Scientist: The target is a DUF1902 domain-containing protein from Streptomyces, possibly just one domain of it: MATTTYWTWIVECDEPGTGRRIASEGEVLAPLDATEQEIRQRLFPDLTAELQRRYGAGFQVEDLAPSCRFDRK

The starting binder is a nanobody, numbered sequentially along its chain like the target: DVQLVESGGGLVQPGGSLRLSCAASESKFDFADVAWYRQGPGEQRELVAVIFSSTFKIYADSVKGRFTISRDNAKNMVYLLMSNLRPEDTAVYYCNRDPDGPWGQGTQVTVSS

Computed backbone of the complex, before any changes:
Amino acid sequence: MATTTYWTWIVECDEPGTGRRIASEGEVLAPLDATEQEIRQRLFPDLTAELQRRYGAGFQVEDLAPSCRFDRK
Amino acid sequence: DVQLVESGGGLVQPGGSLRLSCAASESKFDFADVAWYRQGPGEQRELVAVIFSSTFKIYADSVKGRFTISRDNAKNMVYLLMSNLRPEDTAVYYCNRDPDGPWGQGTQVTVSS
């Protein structure tokens, strides 16, 4: 049964250029049985794009020492 | 050309709460990211929180779990709800759509017993 549900996500990472930590968060629709890796693969390109709009290009979120938490709502 | 106006600051005791408001002169926030920054005495301005037009939000790690950024597009407002305030949160708080754009005067938050 490939039902989707909302997942909450938190990704802590290094703020580009400052050395401080930031925590990004949001919600995403994904299958009830999604793995952490599947959610990361879906999320990280979008998160990279959003961070690059704010901080400029030249990084991927994977390079910012990310720490992740995903929870089904 | 759009300038955002900050309000809601004040003096509060440690552990207290405040809600800051960010008002825009434009009638629409639909496509704009809005960020709160703060600057303490002798400090560089630092990012506090961002609310995107998507579902994404960003928080500085120092305020994660204590501050909540939110948006009310019908009222053309962005808010920063600050809870469990600490003396180190003392700063002038600014909201902005573009970090290279114009800055408002900010709103002072002072956390002191």

How does it sit?

Colleague: Mostly on CDR2. Binder Lys57, Tyr59 and framework Asp61 pair backbone to backbone with a target strand at Glu25, Ala23 and Arg21. Binder Phe56 and Ile58 fill a hydrophobic patch between the target's strands and helix, while binder Tyr37, Val50 and Phe52 meet that helix at Glu50 and Arg54. All structures and binding outcomes here are computed, not measured.

Scientist: Before I order the binder mutation Thr55→Gly, does it hurt binding?

Colleague: No, it's predicted to be essentially neutral. The hydrogen bond to target Glu27's backbone goes, but binder Ser54 gains one to target Glu50 and binder Lys57 settles against target Glu25, perhaps compensating. The start remains the working design.

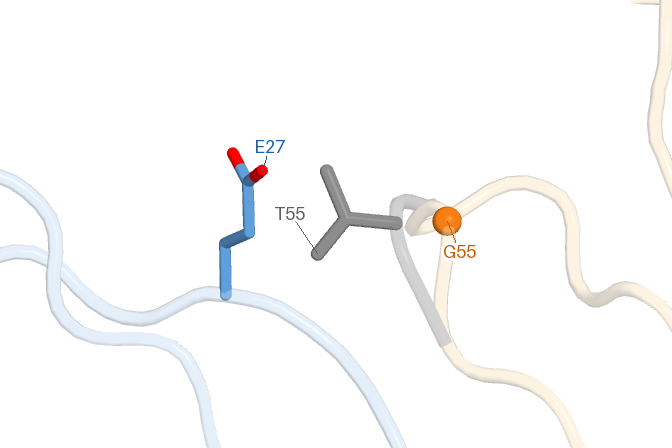
Thr55→Gly near target Glu27, with the old side chain gray, the new residue orange and the target blue. Dashes in these pictures mark polar contacts in a single prediction; the text counts only contacts that most of the models share.

Scientist: Does Val50→Tyr leave binding better or worse?

Colleague: Far worse, as modelled. Valine rests against target Arg54, whereas the variant finds no reliable placement. The ring probably needs more room than the helix leaves, so valine stays.

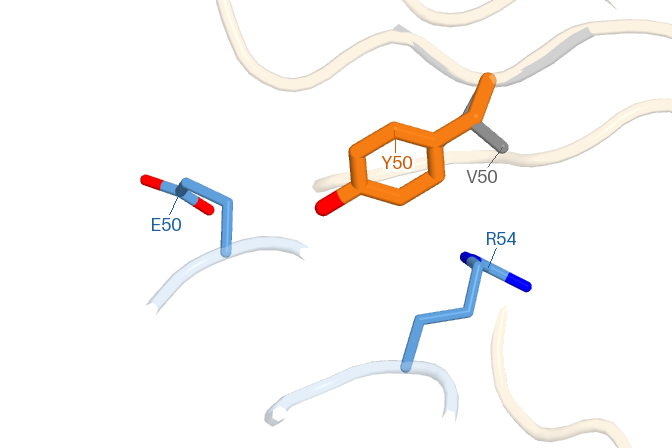
Val50→Tyr laid onto the earlier pose, with target Glu50 and Arg54.

Scientist: Does Asp33→Ser/Phe56→Ile/Lys57→Arg/Ile58→Leu disrupt association?

Colleague: No, predicted association improves greatly, and this becomes the working design. Ser33 removes a negative charge near target Glu50. Arg57 keeps the backbone pairing and adds salt bridges to target Glu25 and Glu27. Ile56 touches less than phenylalanine did but retains target Trp9 and Leu47, and Leu58 keeps target Ile22 while losing Leu51. Better charge matching is plausible, though no single mutation can take the credit here.

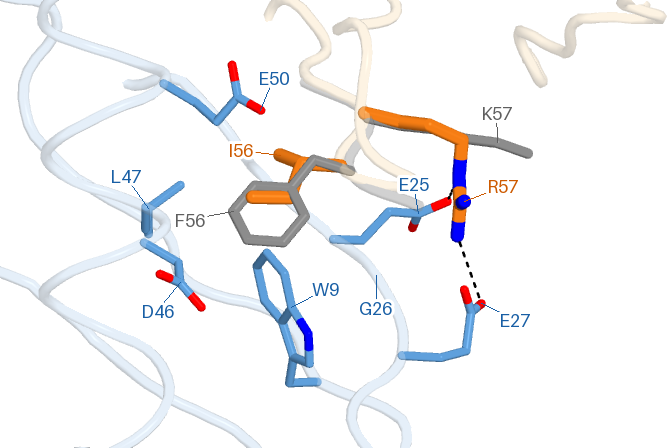
Phe56→Ile and Lys57→Arg with target Trp9, Glu25, Glu27 and Leu47.

Scientist: Which way does binding move with Asp30→Ser/Phe31→Gly/Thr55→Arg/Leu58→Ile?

Colleague: Downward in the prediction, so none is kept. The CDR1 positions and residue 55 make little contact before or after. Ile58 regains target Leu51, but binder Arg57 loses its salt bridge to target Glu27. That loss may matter, though the mutations can't be separated.

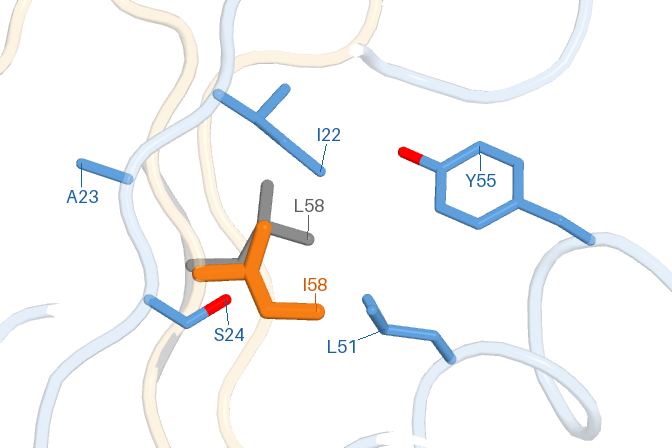
Leu58→Ile with target Ile22 and Leu51.

Scientist: How would Phe52→Tyr/Ile56→Val/Arg57→Ser/Leu58→Tyr change engagement?

Colleague: It's expected to weaken sharply, with no dependable pose. Serine can't supply arginine's salt bridges, valine offers target Trp9 and Leu47 less surface, and the tyrosines add bulk against target Glu50 and Ile22. Any of these could contribute.

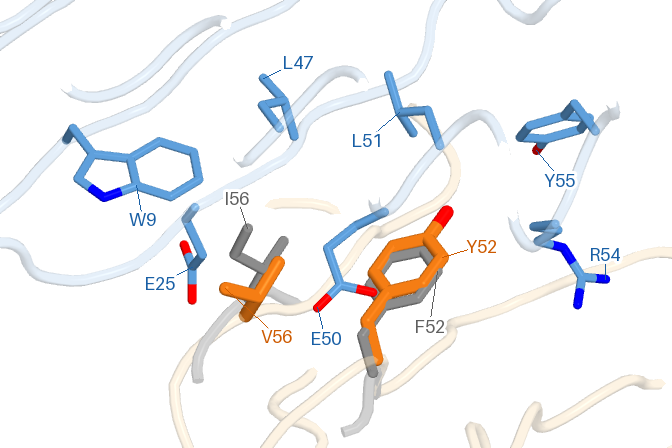
Phe52→Tyr and Ile56→Val laid onto the earlier pose, with target Trp9, Leu47 and Glu50.

Scientist: With Leu58→Ser, would the binder hold on more firmly?

Colleague: No, much less firmly by prediction, and its placement becomes uncertain. Leucine covers target Ile22, and a small polar serine would likely leave that greasy surface unfilled.

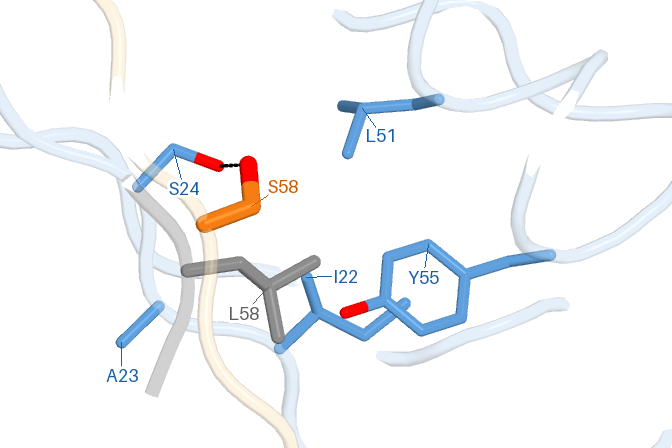
Leu58→Ser with target Ile22 and Leu51.

Scientist: Would ordering Ser54→Ile cost me binding?

Colleague: Yes, predicted binding suffers badly, and no convincing pose emerges. In the working design, serine hydrogen-bonds to target Glu50. Isoleucine has no hydroxyl and would presumably crowd that carboxylate.

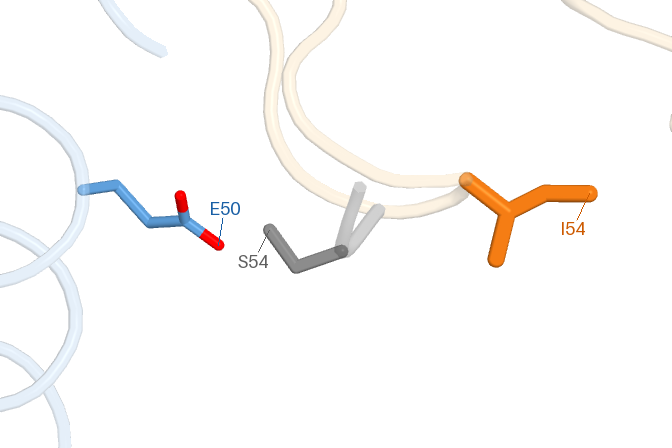
Ser54→Ile laid onto the earlier pose, with target Glu50.

Scientist: Is Tyr59→Phe better or worse than the working design?

Colleague: Neither; predicted binding is about equal. Phenylalanine keeps the backbone bond to target Ala23 and lies against target Glu25 just as tyrosine does, so the hydroxyl seems dispensable. Tyrosine stays.

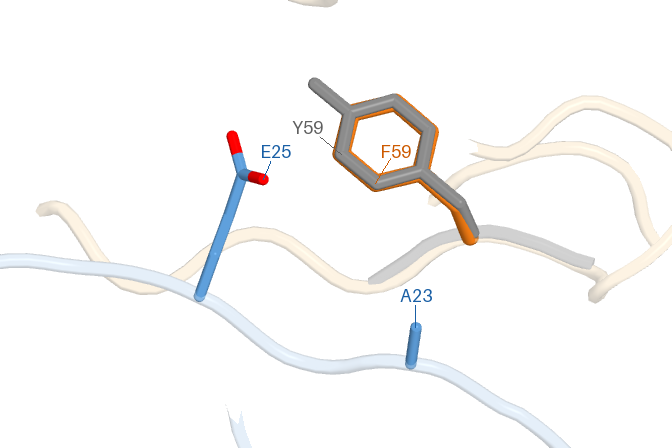
Tyr59→Phe with target Ala23 and Glu25.

Scientist: Does Phe52→Tyr/Ser54→Ile/Arg57→Leu/Tyr59→Glu disrupt association?

Colleague: Yes, severely in the model, leaving no trustworthy pose. Ile54 is already damaging alone. Leu57 also removes the charge that pairs with target Glu25 and Glu27, and Glu59 would put like charge beside Glu25. Tyr52's effect can't be singled out.

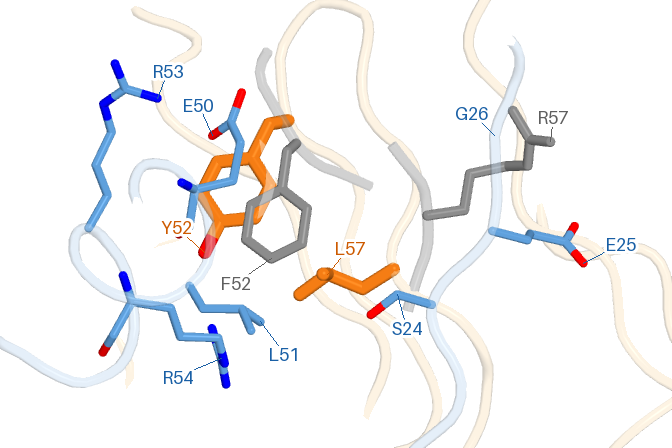
Arg57→Leu and Phe52→Tyr laid onto the earlier pose, with target Glu25 and Glu50.

Scientist: In which direction does Ile56→Leu move binding?

Colleague: Steeply downward, as computed, with no settled pose. Isoleucine nestles against target Trp9 and Leu47. Leucine is the same size, and the larger phenylalanine fits in the starting design, so I suspect shape, although the contacts don't establish that.

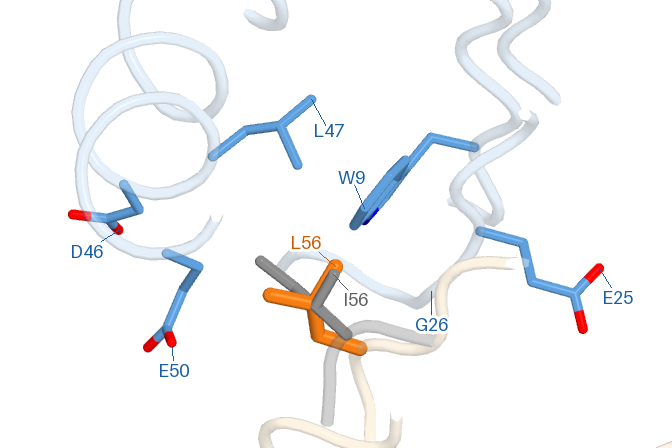
Ile56→Leu with target Trp9 and Leu47.

Scientist: How would Val50→Tyr change engagement in the present working design?

Colleague: Again it's predicted to weaken greatly, without a reliable placement. The CDR2 changes apparently make no extra room where valine meets target Arg54.

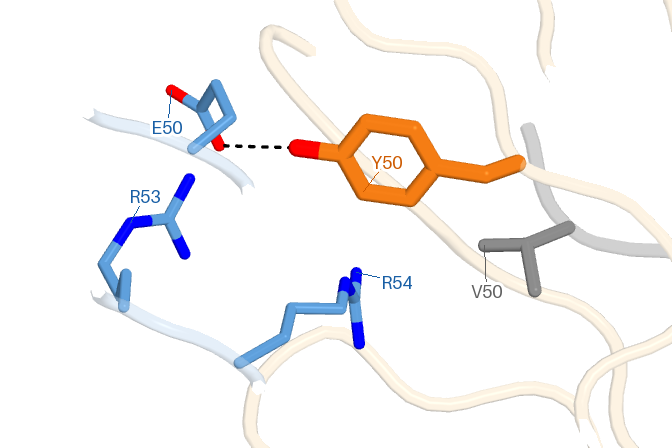
Val50→Tyr with target Glu50, Arg53 and Arg54.

Scientist: Would Tyr59→Val give a firmer hold?

Colleague: No, a much weaker predicted one. Valine keeps the backbone bond to target Ala23 and touches Ala23 and Glu25, and binder Lys64 even gains target Ile10. The contacts don't explain the drop, but phenylalanine's tolerance suggests the flat ring matters.

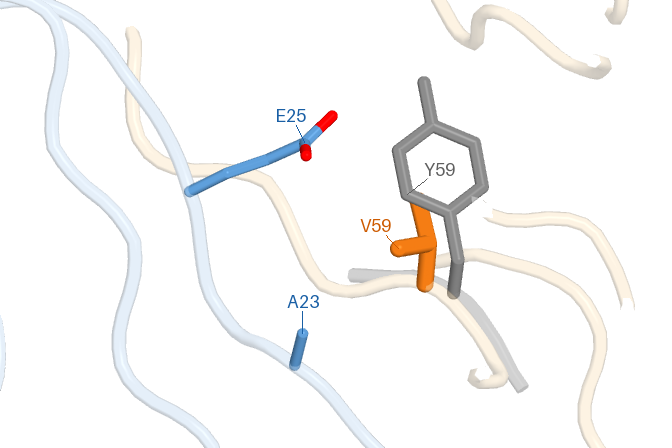
Tyr59→Val with target Ala23 and Glu25.

Scientist: Before Asp100→Gly goes on the order sheet, does it hurt binding?

Colleague: No, it's predicted to help, and it joins the working design. Neither residue at this CDR3 position touches the target steadily, but binder Asp98 gains a salt bridge to target Arg54. Glycine's flexibility, or the loss of a nearby negative charge, may let the loop present Asp98 better.

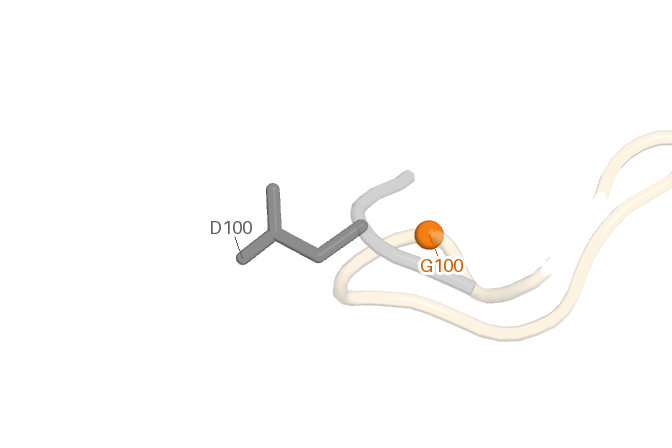
Asp100→Gly, with the old binder laid onto the new pose and no target residue close enough to draw.

Scientist: Does Arg57→Thr leave binding better or worse?

Colleague: Far worse in the prediction, with the pose unresolved. Threonine is short and uncharged, so it can't reproduce arginine's salt bridges to target Glu25 and Glu27.

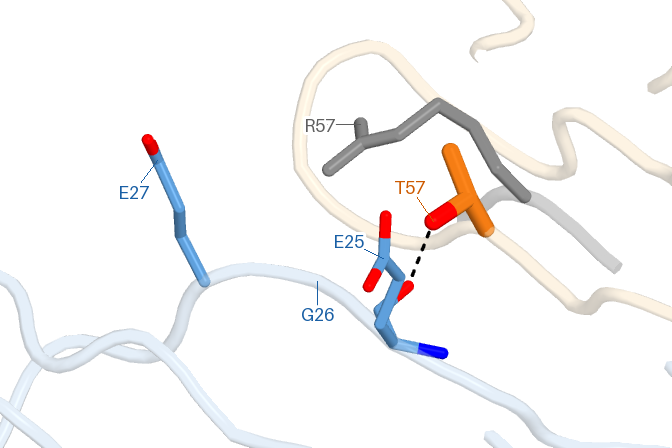
Arg57→Thr with target Glu25 and Glu27.

Scientist: Does Arg57→Lys disrupt association?

Colleague: Yes, heavily, as modelled. Lysine keeps the backbone bond to target Glu25 but loses both the side-chain packing and the salt bridges. Positive charge alone seems insufficient; arginine's longer reach and broad guanidinium group probably let it span target Glu25 and Glu27.

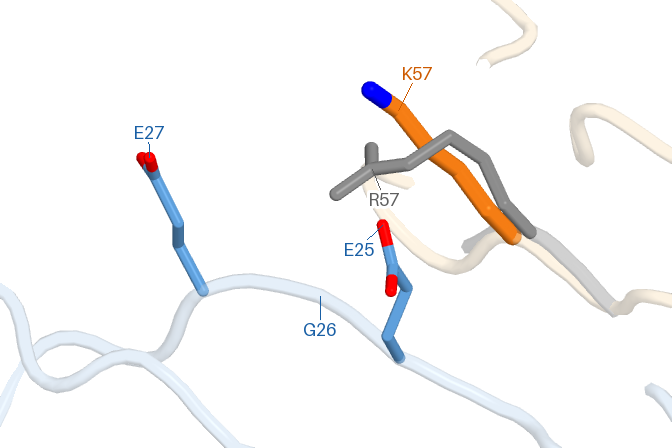
Arg57→Lys with target Glu25 and Glu27.

Scientist: Which way does binding go with Thr55→Gly in this background?

Colleague: Upward by prediction, and it's carried forward. Threonine now only grazes target Glu25 and Glu27, so unlike in the starting design, there's no hydrogen bond to give up. With glycine, binder Ile56 also reaches target Asp46, perhaps because the loop turns more easily.

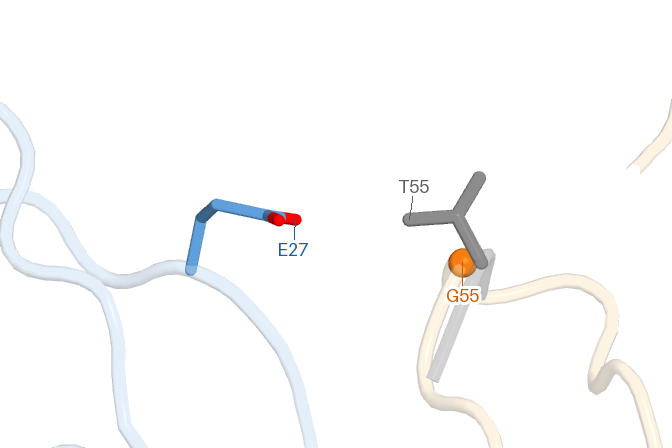
Thr55→Gly with target Glu27.

Scientist: How would Ser54→Asp change engagement?

Colleague: Predicted engagement weakens markedly. Serine's side-chain and backbone hydrogen bonds to target Glu50 give way to a negative charge pressed against that glutamate. Binder Ile56 loses target Asp46, and binder Asp98 loses its bridge to target Arg54, suggesting that repulsion unsettles the contact along the helix.

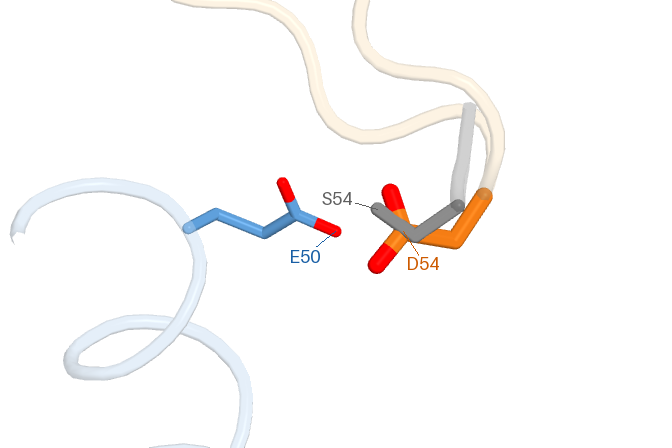
Ser54→Asp with target Glu50.

Scientist: Would the binder grip more firmly with Tyr59→Gly?

Colleague: No, far less firmly in the model. The backbone bond to target Ala23 survives, but packing against target Glu25 disappears. Binder Asp61 loses its backbone pairing with target Arg21, and binder Ile56 loses target Asp46. As with valine, the missing ring seems costly; it may brace the paired strands.

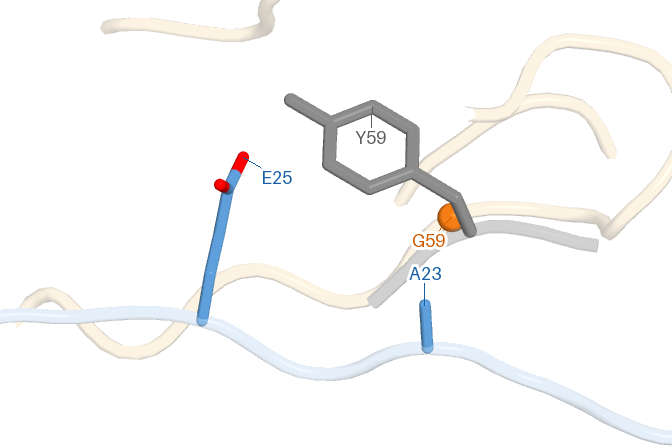
Tyr59→Gly with target Ala23 and Glu25.

Scientist: If I order Phe52→Tyr/Ser54→Gln/Gly55→Leu/Arg57→Gln, does binding suffer?

Colleague: Yes, predicted binding falls a long way, and no credible pose remains. Gln57 lacks the charge for target Glu25 and Glu27, residues 52 and 54 grow beside target Glu50, and Leu55 removes glycine's flexibility. The blame can't be divided among them.

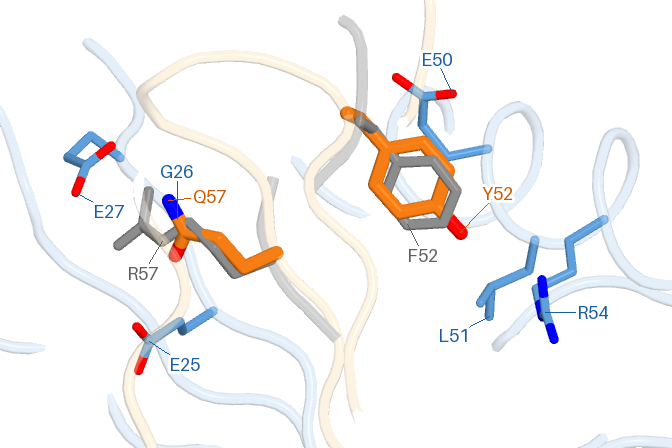
Arg57→Gln and Phe52→Tyr laid onto the earlier pose, with target Glu25, Glu27 and Glu50.

Scientist: Which design comes out best overall?

Colleague: The one carrying Asp33→Ser/Thr55→Gly/Phe56→Ile/Lys57→Arg/Ile58→Leu/Asp100→Gly, predicted to bind far better than the start, with a confidently modelled interface: DVQLVESGGGLVQPGGSLRLSCAASESKFDFASVAWYRQGPGEQRELVAVIFSSGIRLYADSVKGRFTISRDNAKNMVYLLMSNLRPEDTAVYYCNRDPGGPWGQGTQVTVSS

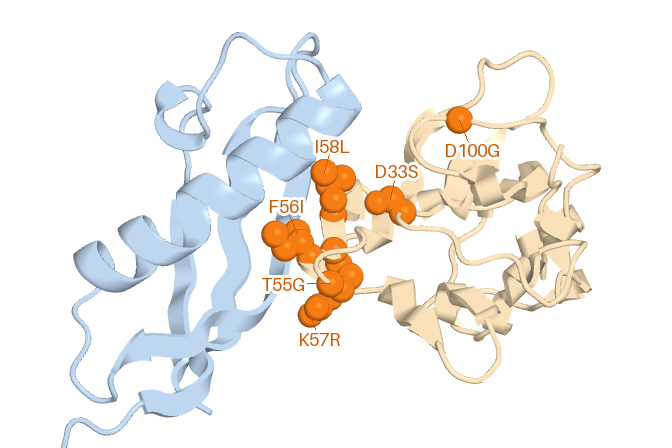
The final complex, with the target pale blue, the binder pale orange and side chains that differ from the start as orange spheres.

Scientist: So what does this target want from a binder?

Colleague: The predictions favor backbone pairing from binder residues 57, 59 and 61 along the target's exposed strand. They favor arginine at 57 for target Glu25 and Glu27, an aromatic ring at 59, and hydrophobic Ile56 and Leu58 against target Trp9, Leu47 and Ile22. On the helix, target Glu50 suits binder Ser54's small hydroxyl, with Phe52 alongside, while target Arg54 suits binder Tyr37, compact Val50 and acidic Asp98. Glycines at binder 55 and 100 appear to help indirectly.

They disfavor tyrosine's bulk at binder 50, an acidic or bulky hydrophobic residue at 54, a small polar one at 58, and losing the ring at 59. Even conservative swaps, leucine at 56 or lysine at 57, carry a large predicted cost.